# Designing a nanobody against a bacterial MmcQ/YjbR protein

The target is a bacterial MmcQ/YjbR family DNA-binding protein.

Target sequence: MRTRKEVIEFCMSLKQVYEDYPFHDSNWTLMRHEMNKKTFAFIFERNGHIWVNIKCDPEWILVWRETYDSVVPAFHMNKKYWNSIILDGSVPDEDIKRMIGESYDLIQAGIRRQK

Starting nanobody, numbered sequentially along the chain: QVQLAESGGGLVQAGGSLRLSCAASGRILDFILIGWFRQAPGKERDFVAGILNSVNKTYYADSVKGRFTITRDNYKNTLYLQMDSLKPEDTAVYYCKGFRYDRSTGLYERVWGQGTLVTVSS

Predicted complex (target, then binder):
Amino acid sequence: MRTRKEVIEFCMSLKQVYEDYPFHDSNWTLMRHEMNKKTFAFIFERNGHIWVNIKCDPEWILVWRETYDSVVPAFHMNKKYWNSIILDGSVPDEDIKRMIGESYDLIQAGIRRQK
Amino acid sequence: QVQLAESGGGLVQAGGSLRLSCAASGRILDFILIGWFRQAPGKERDFVAGILNSVNKTYYADSVKGRFTITRDNYKNTLYLQMDSLKPEDTAVYYCKGFRYDRSTGLYERVWGQGTLVTVSS
């Protein structure tokens, strides 16, 4: 998985999902839940690769960063809760899908517990 | 829906050992991430140890490295936490938590149990 189209196709398979282009800059594709209109994946091109910003459980977020060099604190997002995945071929497709799936679940819930 | 059930908590003296079990009602390898968390009275829930199944790697909080060991039994669909050299500050409710894909719903989900109490006396 390396292209914007491949990421969009996977996001659409998660059901009740739509793609959105709320910015003038068409480089940003937002994948949103139909029910709450919230974004679970931000897809953009940067430095010759597709990047995907996804929300992570803060209890697990460092595990992904420690596992993969191409999973980094999110570009333009709160780094406590968000990672960027750089689609440079170093992260296996299955783990890209899993991280997107986690973000989908967290955003669908709509409420995060603060402790 | 898959369930997680913790057991093996109890009262133990400082320096002692305890083994926690977390039984999954489904295949434990269907979890993407599975691990242990703990919450002491009046504190936030903290990560203890976890397994990322895709790369079969284990991760530990600094406070438990060298004392705690996480393992997985794929035949019994059970996650274990071996806790050695226990300290009073390890007193907490211990939770098993996992992240999985539910084939019946087509959705990703978080699953956690009700917890098991570990009390370490001095």
């Amino acid at each position: 998985m390396r292209t914007r189209k491949e990421v969009i196709e996977f996001c659409m398979s998660l059901k009740q999902v739509y793609e959105d282009y709320p910015f003038h800059d068409s480089n940003w594709t937002l994948m949103r839940h139909e029910m709450n209109k919230k974004t679970f994946a931000f897809i953009f091109e940067r430095n010759g690769h597709i990047w995907v910003n996804i929300k992570c459980d803060p209890e697990w977020i460092l595990v992904w960063r420690e596992t993969y060099d191409s999973v980094v604190p999110a570009f333009h997002m709160n780094k406590k809760y968000w990672n960027s995945i750089i689609l440079d071929g170093s992260v296996p497709d299955e783990d890209i899908k899993r991280m997107i799936g986690e973000s989908y679940d967290l955003i669908q819930a709509g409420i995060r517990r603060q402790k | 829906q898959v369930q997680l059930a913790e057991s093996g908590g109890g009262l133990v003296q400082a320096g002692g050992s305890l083994r926690l079990s977390c039984a999954a009602s489904g295949r434990i390898l269907d979890f993407i991430l599975i691990g242990w968390f703990r919450q002491a009275p009046g504190k936030e829930r903290d990560f203890v140890a976890g397994i990322l199944n895709s790369v079969n790697k284990t991760y530990y909080a600094d406070s438990v490295k060298g004392r705690f060991t996480i393992t997985r039994d794929n035949y019994k669909n059970t996650l274990y936490l071996q806790m050695d050299s226990l300290k009073p500050e390890d007193t907490a409710v211990y939770y098993c938590k996992g992240f999985r894909y539910d084939r019946s719903t087509g959705l990703y989900e978080r699953v956690w149990g009700q917890g098991t109490l570990v009390t370490v006396s001095s």

All structures and outcomes here are computed predictions, and none has been checked by experiment.

## Trial 1: Binder positions 97 and 110

Does Lys97Gly + Arg110Lys compromise binding? Yes, it is predicted to bind far worse than the starting design, our first baseline.

In the binder's CDR3 loop, Lys97 forms salt bridges with target Asp57 and Glu59, while Arg110 pairs with target Asp105 and rests against Leu106. The variant has no reliable docked structure. Lysine preserves the charge at 110, whereas glycine removes it at 97, making that the likelier, though unproven, culprit.

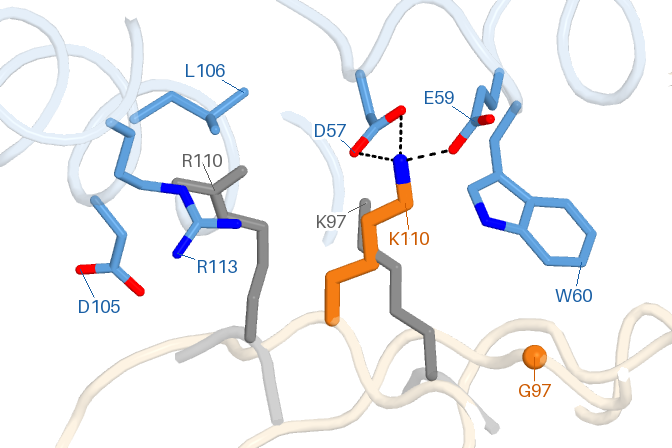
Lys97Gly + Arg110Lys near target Asp57, Glu59 and Asp105, with old side chains gray, new ones orange and target residues blue. These views use one predicted model apiece and draw its polar contacts as dashes; some don't hold up in repeat predictions, and the text doesn't count them.

## Trial 2: Binder position 52

What's the likely effect of Leu52Phe? Likely a large loss in binding.

Leu52, in CDR2, lies against target Trp64 and Thr67. With phenylalanine, the nanobody cannot be placed with confidence. Both side chains are hydrophobic, so shape may be the problem: a broad, rigid ring could crowd this spot.

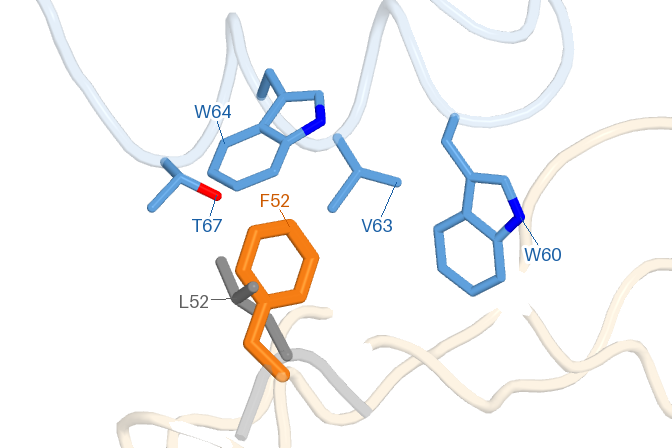
Leu52Phe beside target Trp64 and Thr67.

## Trial 3: Binder position 110

If we swap in Arg110Gln, does the binder hold onto the target any differently? Yes, it is predicted to hold on far better, and this becomes the baseline.

Giving up arginine's contacts with target Asp105 and Leu106, glutamine hydrogen-bonds to target Asp57, Trp60 and Glu102 and nestles against Asp57. Its amide can both donate and accept hydrogen bonds, which plausibly suits this mix of carboxylates and an indole.

Other contacts shift too. Binder Leu33, Tyr59 and Lys97 gain packing against target Val63, Thr67 and Trp60, respectively, while binder Phe47 loses touch with Trp60.

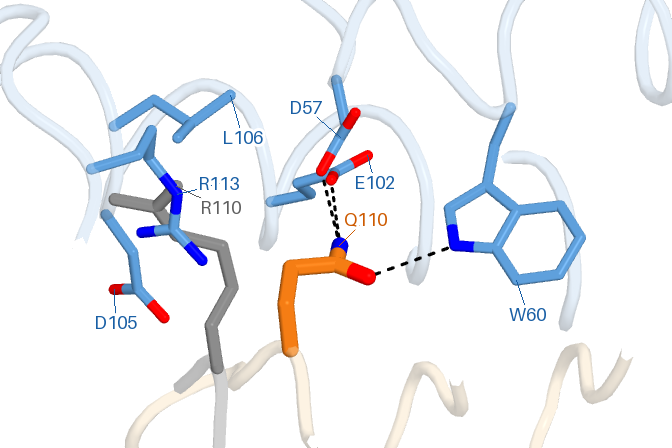
Arg110Gln among target Asp57, Trp60, Glu102, Asp105 and Leu106.

## Trial 4: Binder positions 59 and 97

What verdict would you give Tyr59Asn + Lys97Ser for binding the target? Strongly unfavourable; predicted binding drops sharply.

Tyr59, in CDR2, covers target Val63, Glu66 and Thr67 and hydrogen-bonds to Thr67. Asparagine offers less surface, and serine cannot reproduce Lys97's salt bridges to target Asp57 and Glu59. No dependable complex emerges. Either replacement could be responsible, though losing Lys97 echoes trial 1.

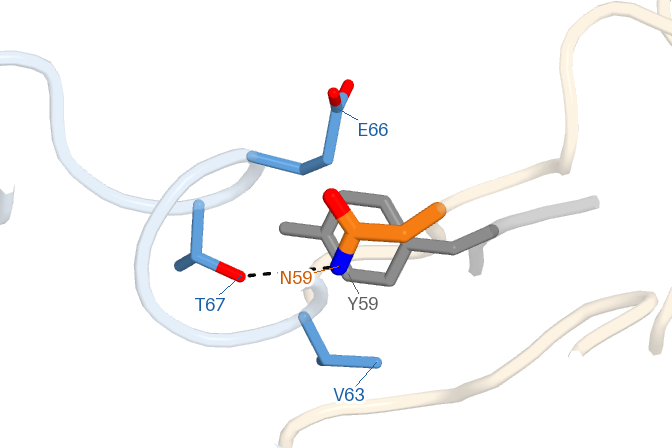
Tyr59Asn beside target Val63, Glu66 and Thr67.

## Trial 5: Binder positions 34 and 35

Does Ile34Phe + Gly35Val weaken binding? Yes, severely, according to the prediction.

These CDR1 residues only graze target Trp60, so lost contacts hardly explain why the variant's docking becomes uncertain. Both replacements add bulk, which might disturb the nanobody's own packing or crowd that tryptophan.

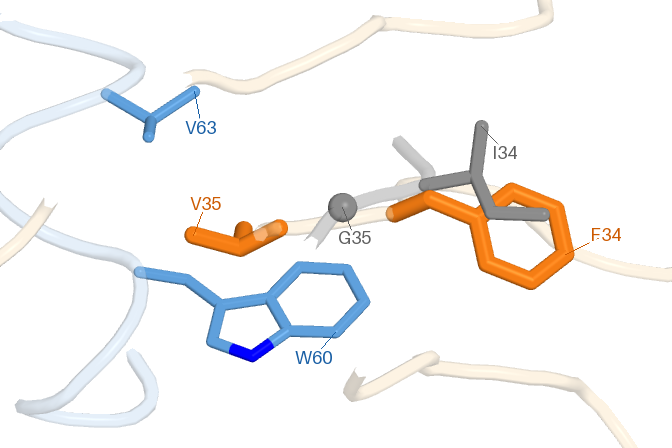
Ile34Phe + Gly35Val near target Trp60 and Val63.

## Trial 6: Binder position 32

What effect should we expect from Ile32Gln? A steep fall in predicted binding.

Ile32, in CDR1, presses against target Trp64 and Arg98. The glutamine variant finds no convincing position on the target. An indole ring and the carbon stem of an arginine both make good partners for a hydrophobic side chain, so a polar amide probably fits poorly here.

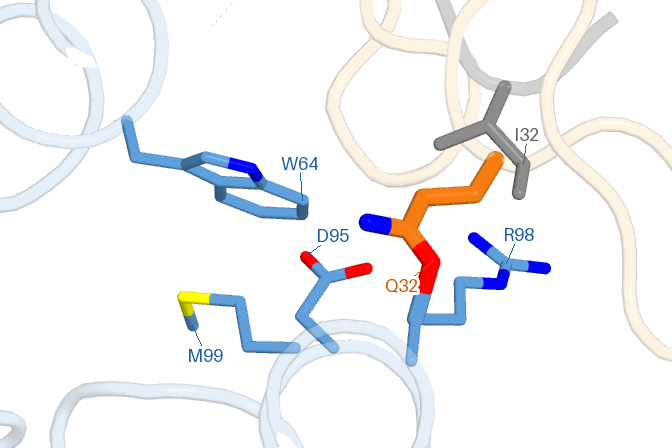
Ile32Gln beside target Trp64 and Arg98.

## Trial 7: Binder positions 97 and 110

With Lys97Leu + Gln110Leu, does the binder grip the target any differently? Yes, its predicted grip is far weaker.

Leucine can supply neither Lys97's salt bridges to target Asp57 and Glu59 nor Gln110's hydrogen bonds to target Asp57, Trp60 and Glu102. The modelled complex becomes unreliable. The two effects cannot be separated, but this acidic patch appears to need polar partners.

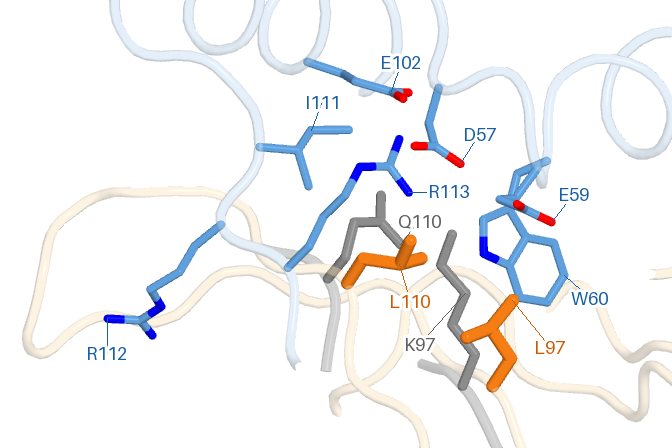
Lys97Leu + Gln110Leu near target Asp57, Glu59, Trp60 and Glu102.

## Trial 8: Binder positions 103 and 107

How would you judge Arg103Leu + Leu107Lys? Favourable; predicted binding goes up, and both replacements join the baseline.

Both sit in CDR3. Position 103 makes no lasting contact with the target as either arginine or leucine. At 107, lysine keeps leucine's packing against target Asp105 and adds a hydrogen bond to target Gln108. A positive charge near an aspartate makes chemical sense, although a contribution from Leu103 cannot be excluded.

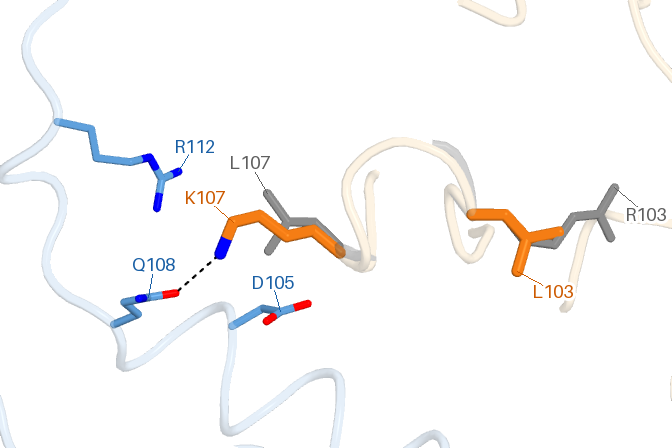
Arg103Leu + Leu107Lys, shown with target Asp105 and Gln108.

## Trial 9: Binder positions 33 and 110

Is binding compromised by Leu33Ala + Gln110His? Yes, a large loss is predicted.

Leu33, in CDR1, spans target Trp60, Val63 and Trp64, but alanine reaches only Trp60. Histidine at 110 still touches target Asp57 and hydrogen-bonds to Glu102, yet lacks glutamine's hydrogen bonds to Asp57 and Trp60. Both the hydrophobic contact and the polar network thin out, and either could account for the decline.

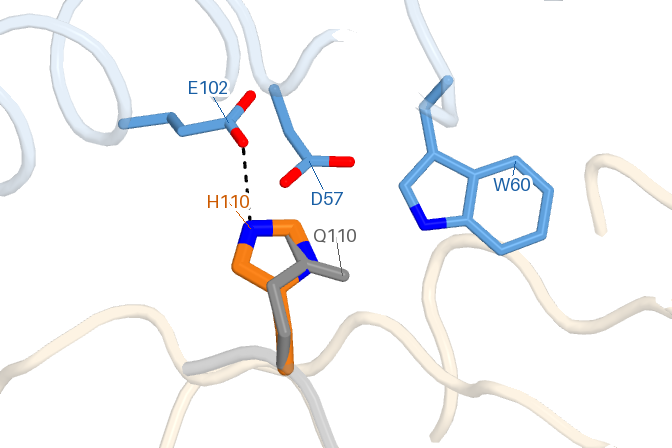
Gln110His beside target Asp57, Trp60 and Glu102.

## Trial 10: Binder position 108

What is Tyr108Gln likely to do? It is likely to weaken binding greatly.

Tyr108, in CDR3, lies across target Arg98, Gly101 and Glu102, and makes a backbone hydrogen bond with target Asp105. With glutamine, no trustworthy binding arrangement is found. A glycine leaves a shallow opening on a helix, and tyrosine's flat ring probably fills this one better than a slender, flexible side chain can.

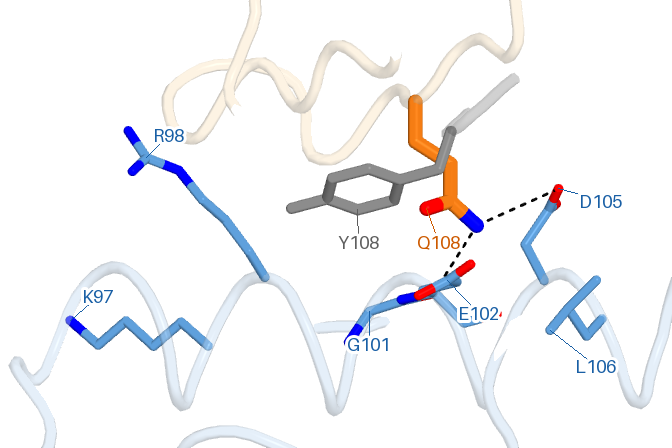
Tyr108Gln near target Arg98, Gly101, Glu102 and Asp105.

## Trial 11: Binder positions 33 and 54

If we swap in Leu33Val + Ser54Lys, does the binder's hold change? Yes, it is predicted to lose much of its hold.

How this variant would dock is unclear. Valine has less reach than Leu33 toward target Trp60, Val63 and Trp64. In CDR2, Ser54 hydrogen-bonds to target Asp95; lysine might pair with that acid, but it is much longer and could approach the positive target Arg98. Neither replacement can be blamed alone.

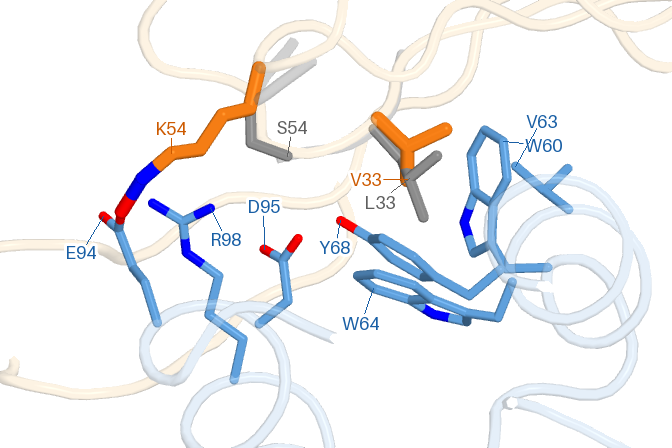
Leu33Val + Ser54Lys near target Trp60, Val63, Trp64, Asp95 and Arg98.

## Trial 12: Binder position 33

What verdict does Leu33Met earn? Neutral; predicted binding is essentially flat, and the baseline keeps leucine.

Methionine meets target Trp60, Val63 and Trp64 just as leucine does. Together with the alanine and valine trials, this suggests that sufficient hydrophobic bulk matters more here than exact shape.

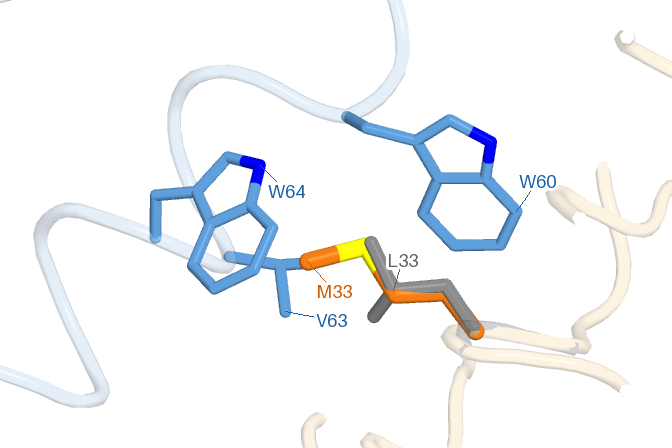
Leu33Met against target Trp60, Val63 and Trp64.

## Trial 13: Binder position 108

Does Tyr108Trp compromise binding? Yes, predicted binding is far poorer.

Tryptophan retains the packing on target Arg98, Gly101 and Glu102 and the backbone hydrogen bond with Asp105, and it even adds packing against Asp105. The contacts therefore do not explain the loss. Since glutamine also fares badly, the site may depend on tyrosine's particular size and shape.

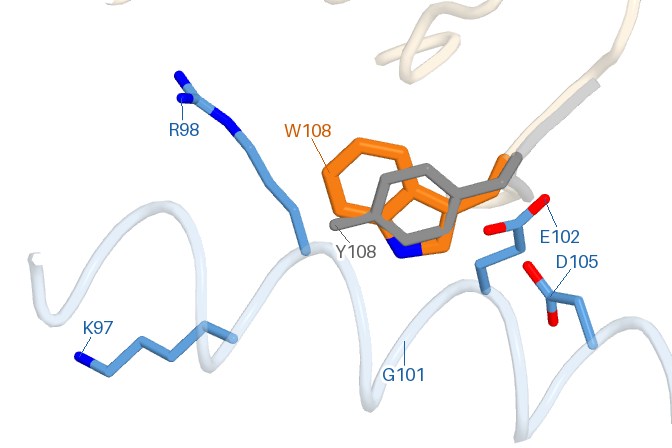
Tyr108Trp against target Arg98, Gly101, Glu102 and Asp105.

## Trial 14: Binder positions 33 and 59

What's the likely effect of Leu33Ile + Tyr59Thr? Likely a gain in binding, so both enter the baseline.

Isoleucine preserves the contacts with target Trp60, Val63 and Trp64. Threonine gives up tyrosine's packing and hydrogen bond with target Thr67, keeps Val63 and Glu66, and picks up Leu62.

Meanwhile, binder framework residue Phe47 gains target Trp60 and Leu62, and binder Leu52 reaches target Tyr68. Binder Gln110 stops packing against target Asp57 but retains its hydrogen bonds. The pair may let the hydrophobic surfaces settle together more closely, though neither replacement is tested alone.

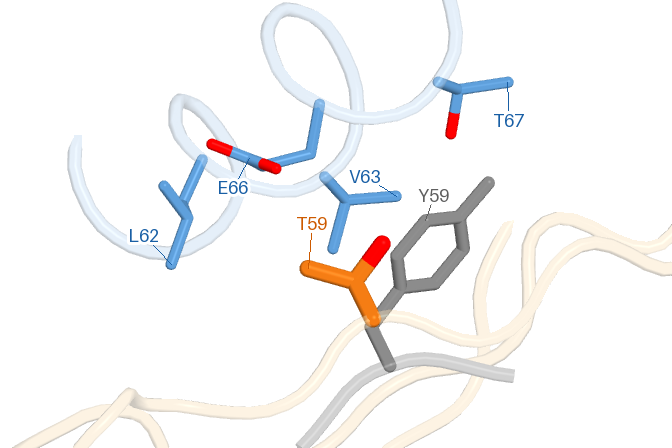
Tyr59Thr beside target Leu62, Val63, Glu66 and Thr67.

## Trial 15: Binder positions 57 and 107

Does the Lys57Tyr + Lys107Leu variant hold onto the target any differently? Not really; predicted binding is about the same, and the baseline stands.

In CDR2, tyrosine keeps Lys57's contact with target Thr67, and also leans on target Glu66 and hydrogen-bonds to its backbone. Lys107, by now salt-bridged to target Asp105 and hydrogen-bonded to Gln108, gives way to a leucine that merely brushes Asp105. A gain may offset a loss, or both effects may be small.

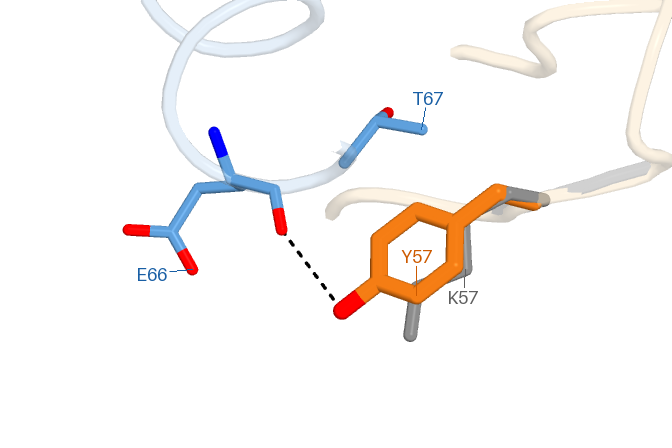
Lys57Tyr beside target Glu66 and Thr67.

## Trial 16: Binder positions 33 and 52

What verdict would you give Ile33Leu + Leu52Lys? Neutral; predicted binding hardly moves, so neither is kept.

Leucine at 33 holds target Trp60 and Trp64 but loses Val63. Lysine at 52 still lies along target Trp64 and Thr67, and trades Tyr68 for a salt bridge with Asp95, while coming close to the like-charged Arg98. Binder Ser54 loses its hydrogen bond to target Asp95, and binder Phe47 leaves target Trp60. These exchanges may roughly cancel, with lysine's flexible stem fitting where phenylalanine's ring apparently cannot.

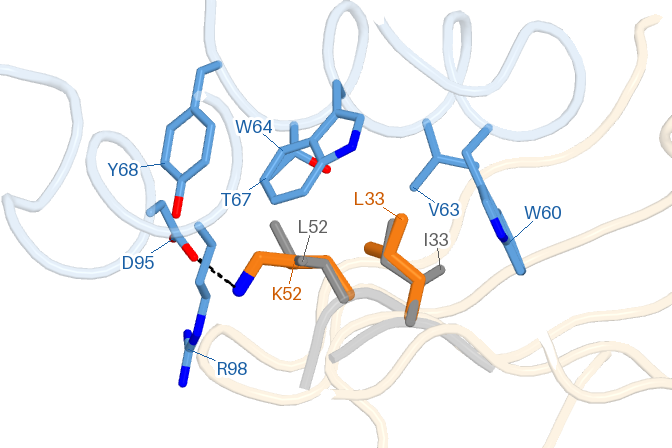
Ile33Leu + Leu52Lys among target Trp60, Val63, Trp64, Thr67, Tyr68, Asp95 and Arg98.

## The final design and what the target favours

The best design comes from trial 14 and carries Leu33Ile + Tyr59Thr + Arg103Leu + Leu107Lys + Arg110Gln. It is predicted to bind far better than the starting nanobody, through a confidently modelled interface.

Final sequence: QVQLAESGGGLVQAGGSLRLSCAASGRILDFIIIGWFRQAPGKERDFVAGILNSVNKTTYADSVKGRFTITRDNYKNTLYLQMDSLKPEDTAVYYCKGFRYDLSTGKYEQVWGQGTLVTVSS

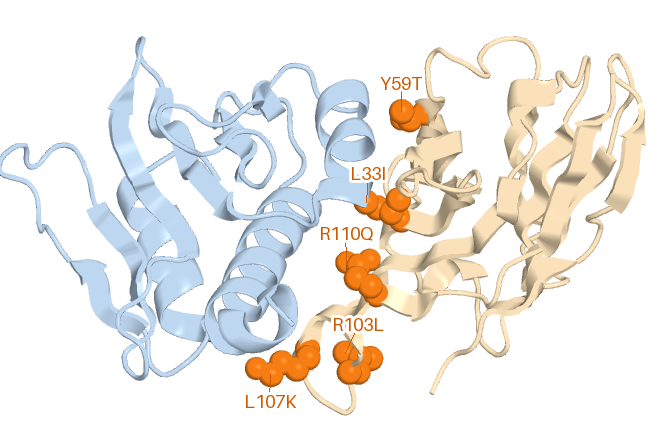
The final complex, with the target pale blue, the binder pale orange and side chains that differ from the start as orange spheres.

The predictions favour hydrophobic cover for the target helix bearing Trp60, Val63 and Trp64. Binder Ile32, Ile33 and Leu52 provide it, supported by framework Phe37 and Phe47. Position 33 appears to need a side chain about the size of isoleucine, leucine or methionine. A compact threonine suits 59, at least alongside Ile33.

The target's acidic residues call for well-placed polar partners. Binder Lys97 pairs with target Asp57 and Glu59, and binder Arg45 with Glu59. Binder Gln110, the only replacement predicted to give a large gain by itself, links target Asp57, Trp60 and Glu102. Along the helix running from target Asp95 to Gln108, binder Ser54 and Lys107 add polar contacts, and tyrosine is the preferred residue at binder position 108.

In the binder, the predictions argue against glutamine at 32, phenylalanine at 52, and glutamine or tryptophan at 108. On the less direct evidence of paired replacements, they also discourage removing Lys97, shrinking 33, replacing Gln110 or adding bulk at 34 and 35.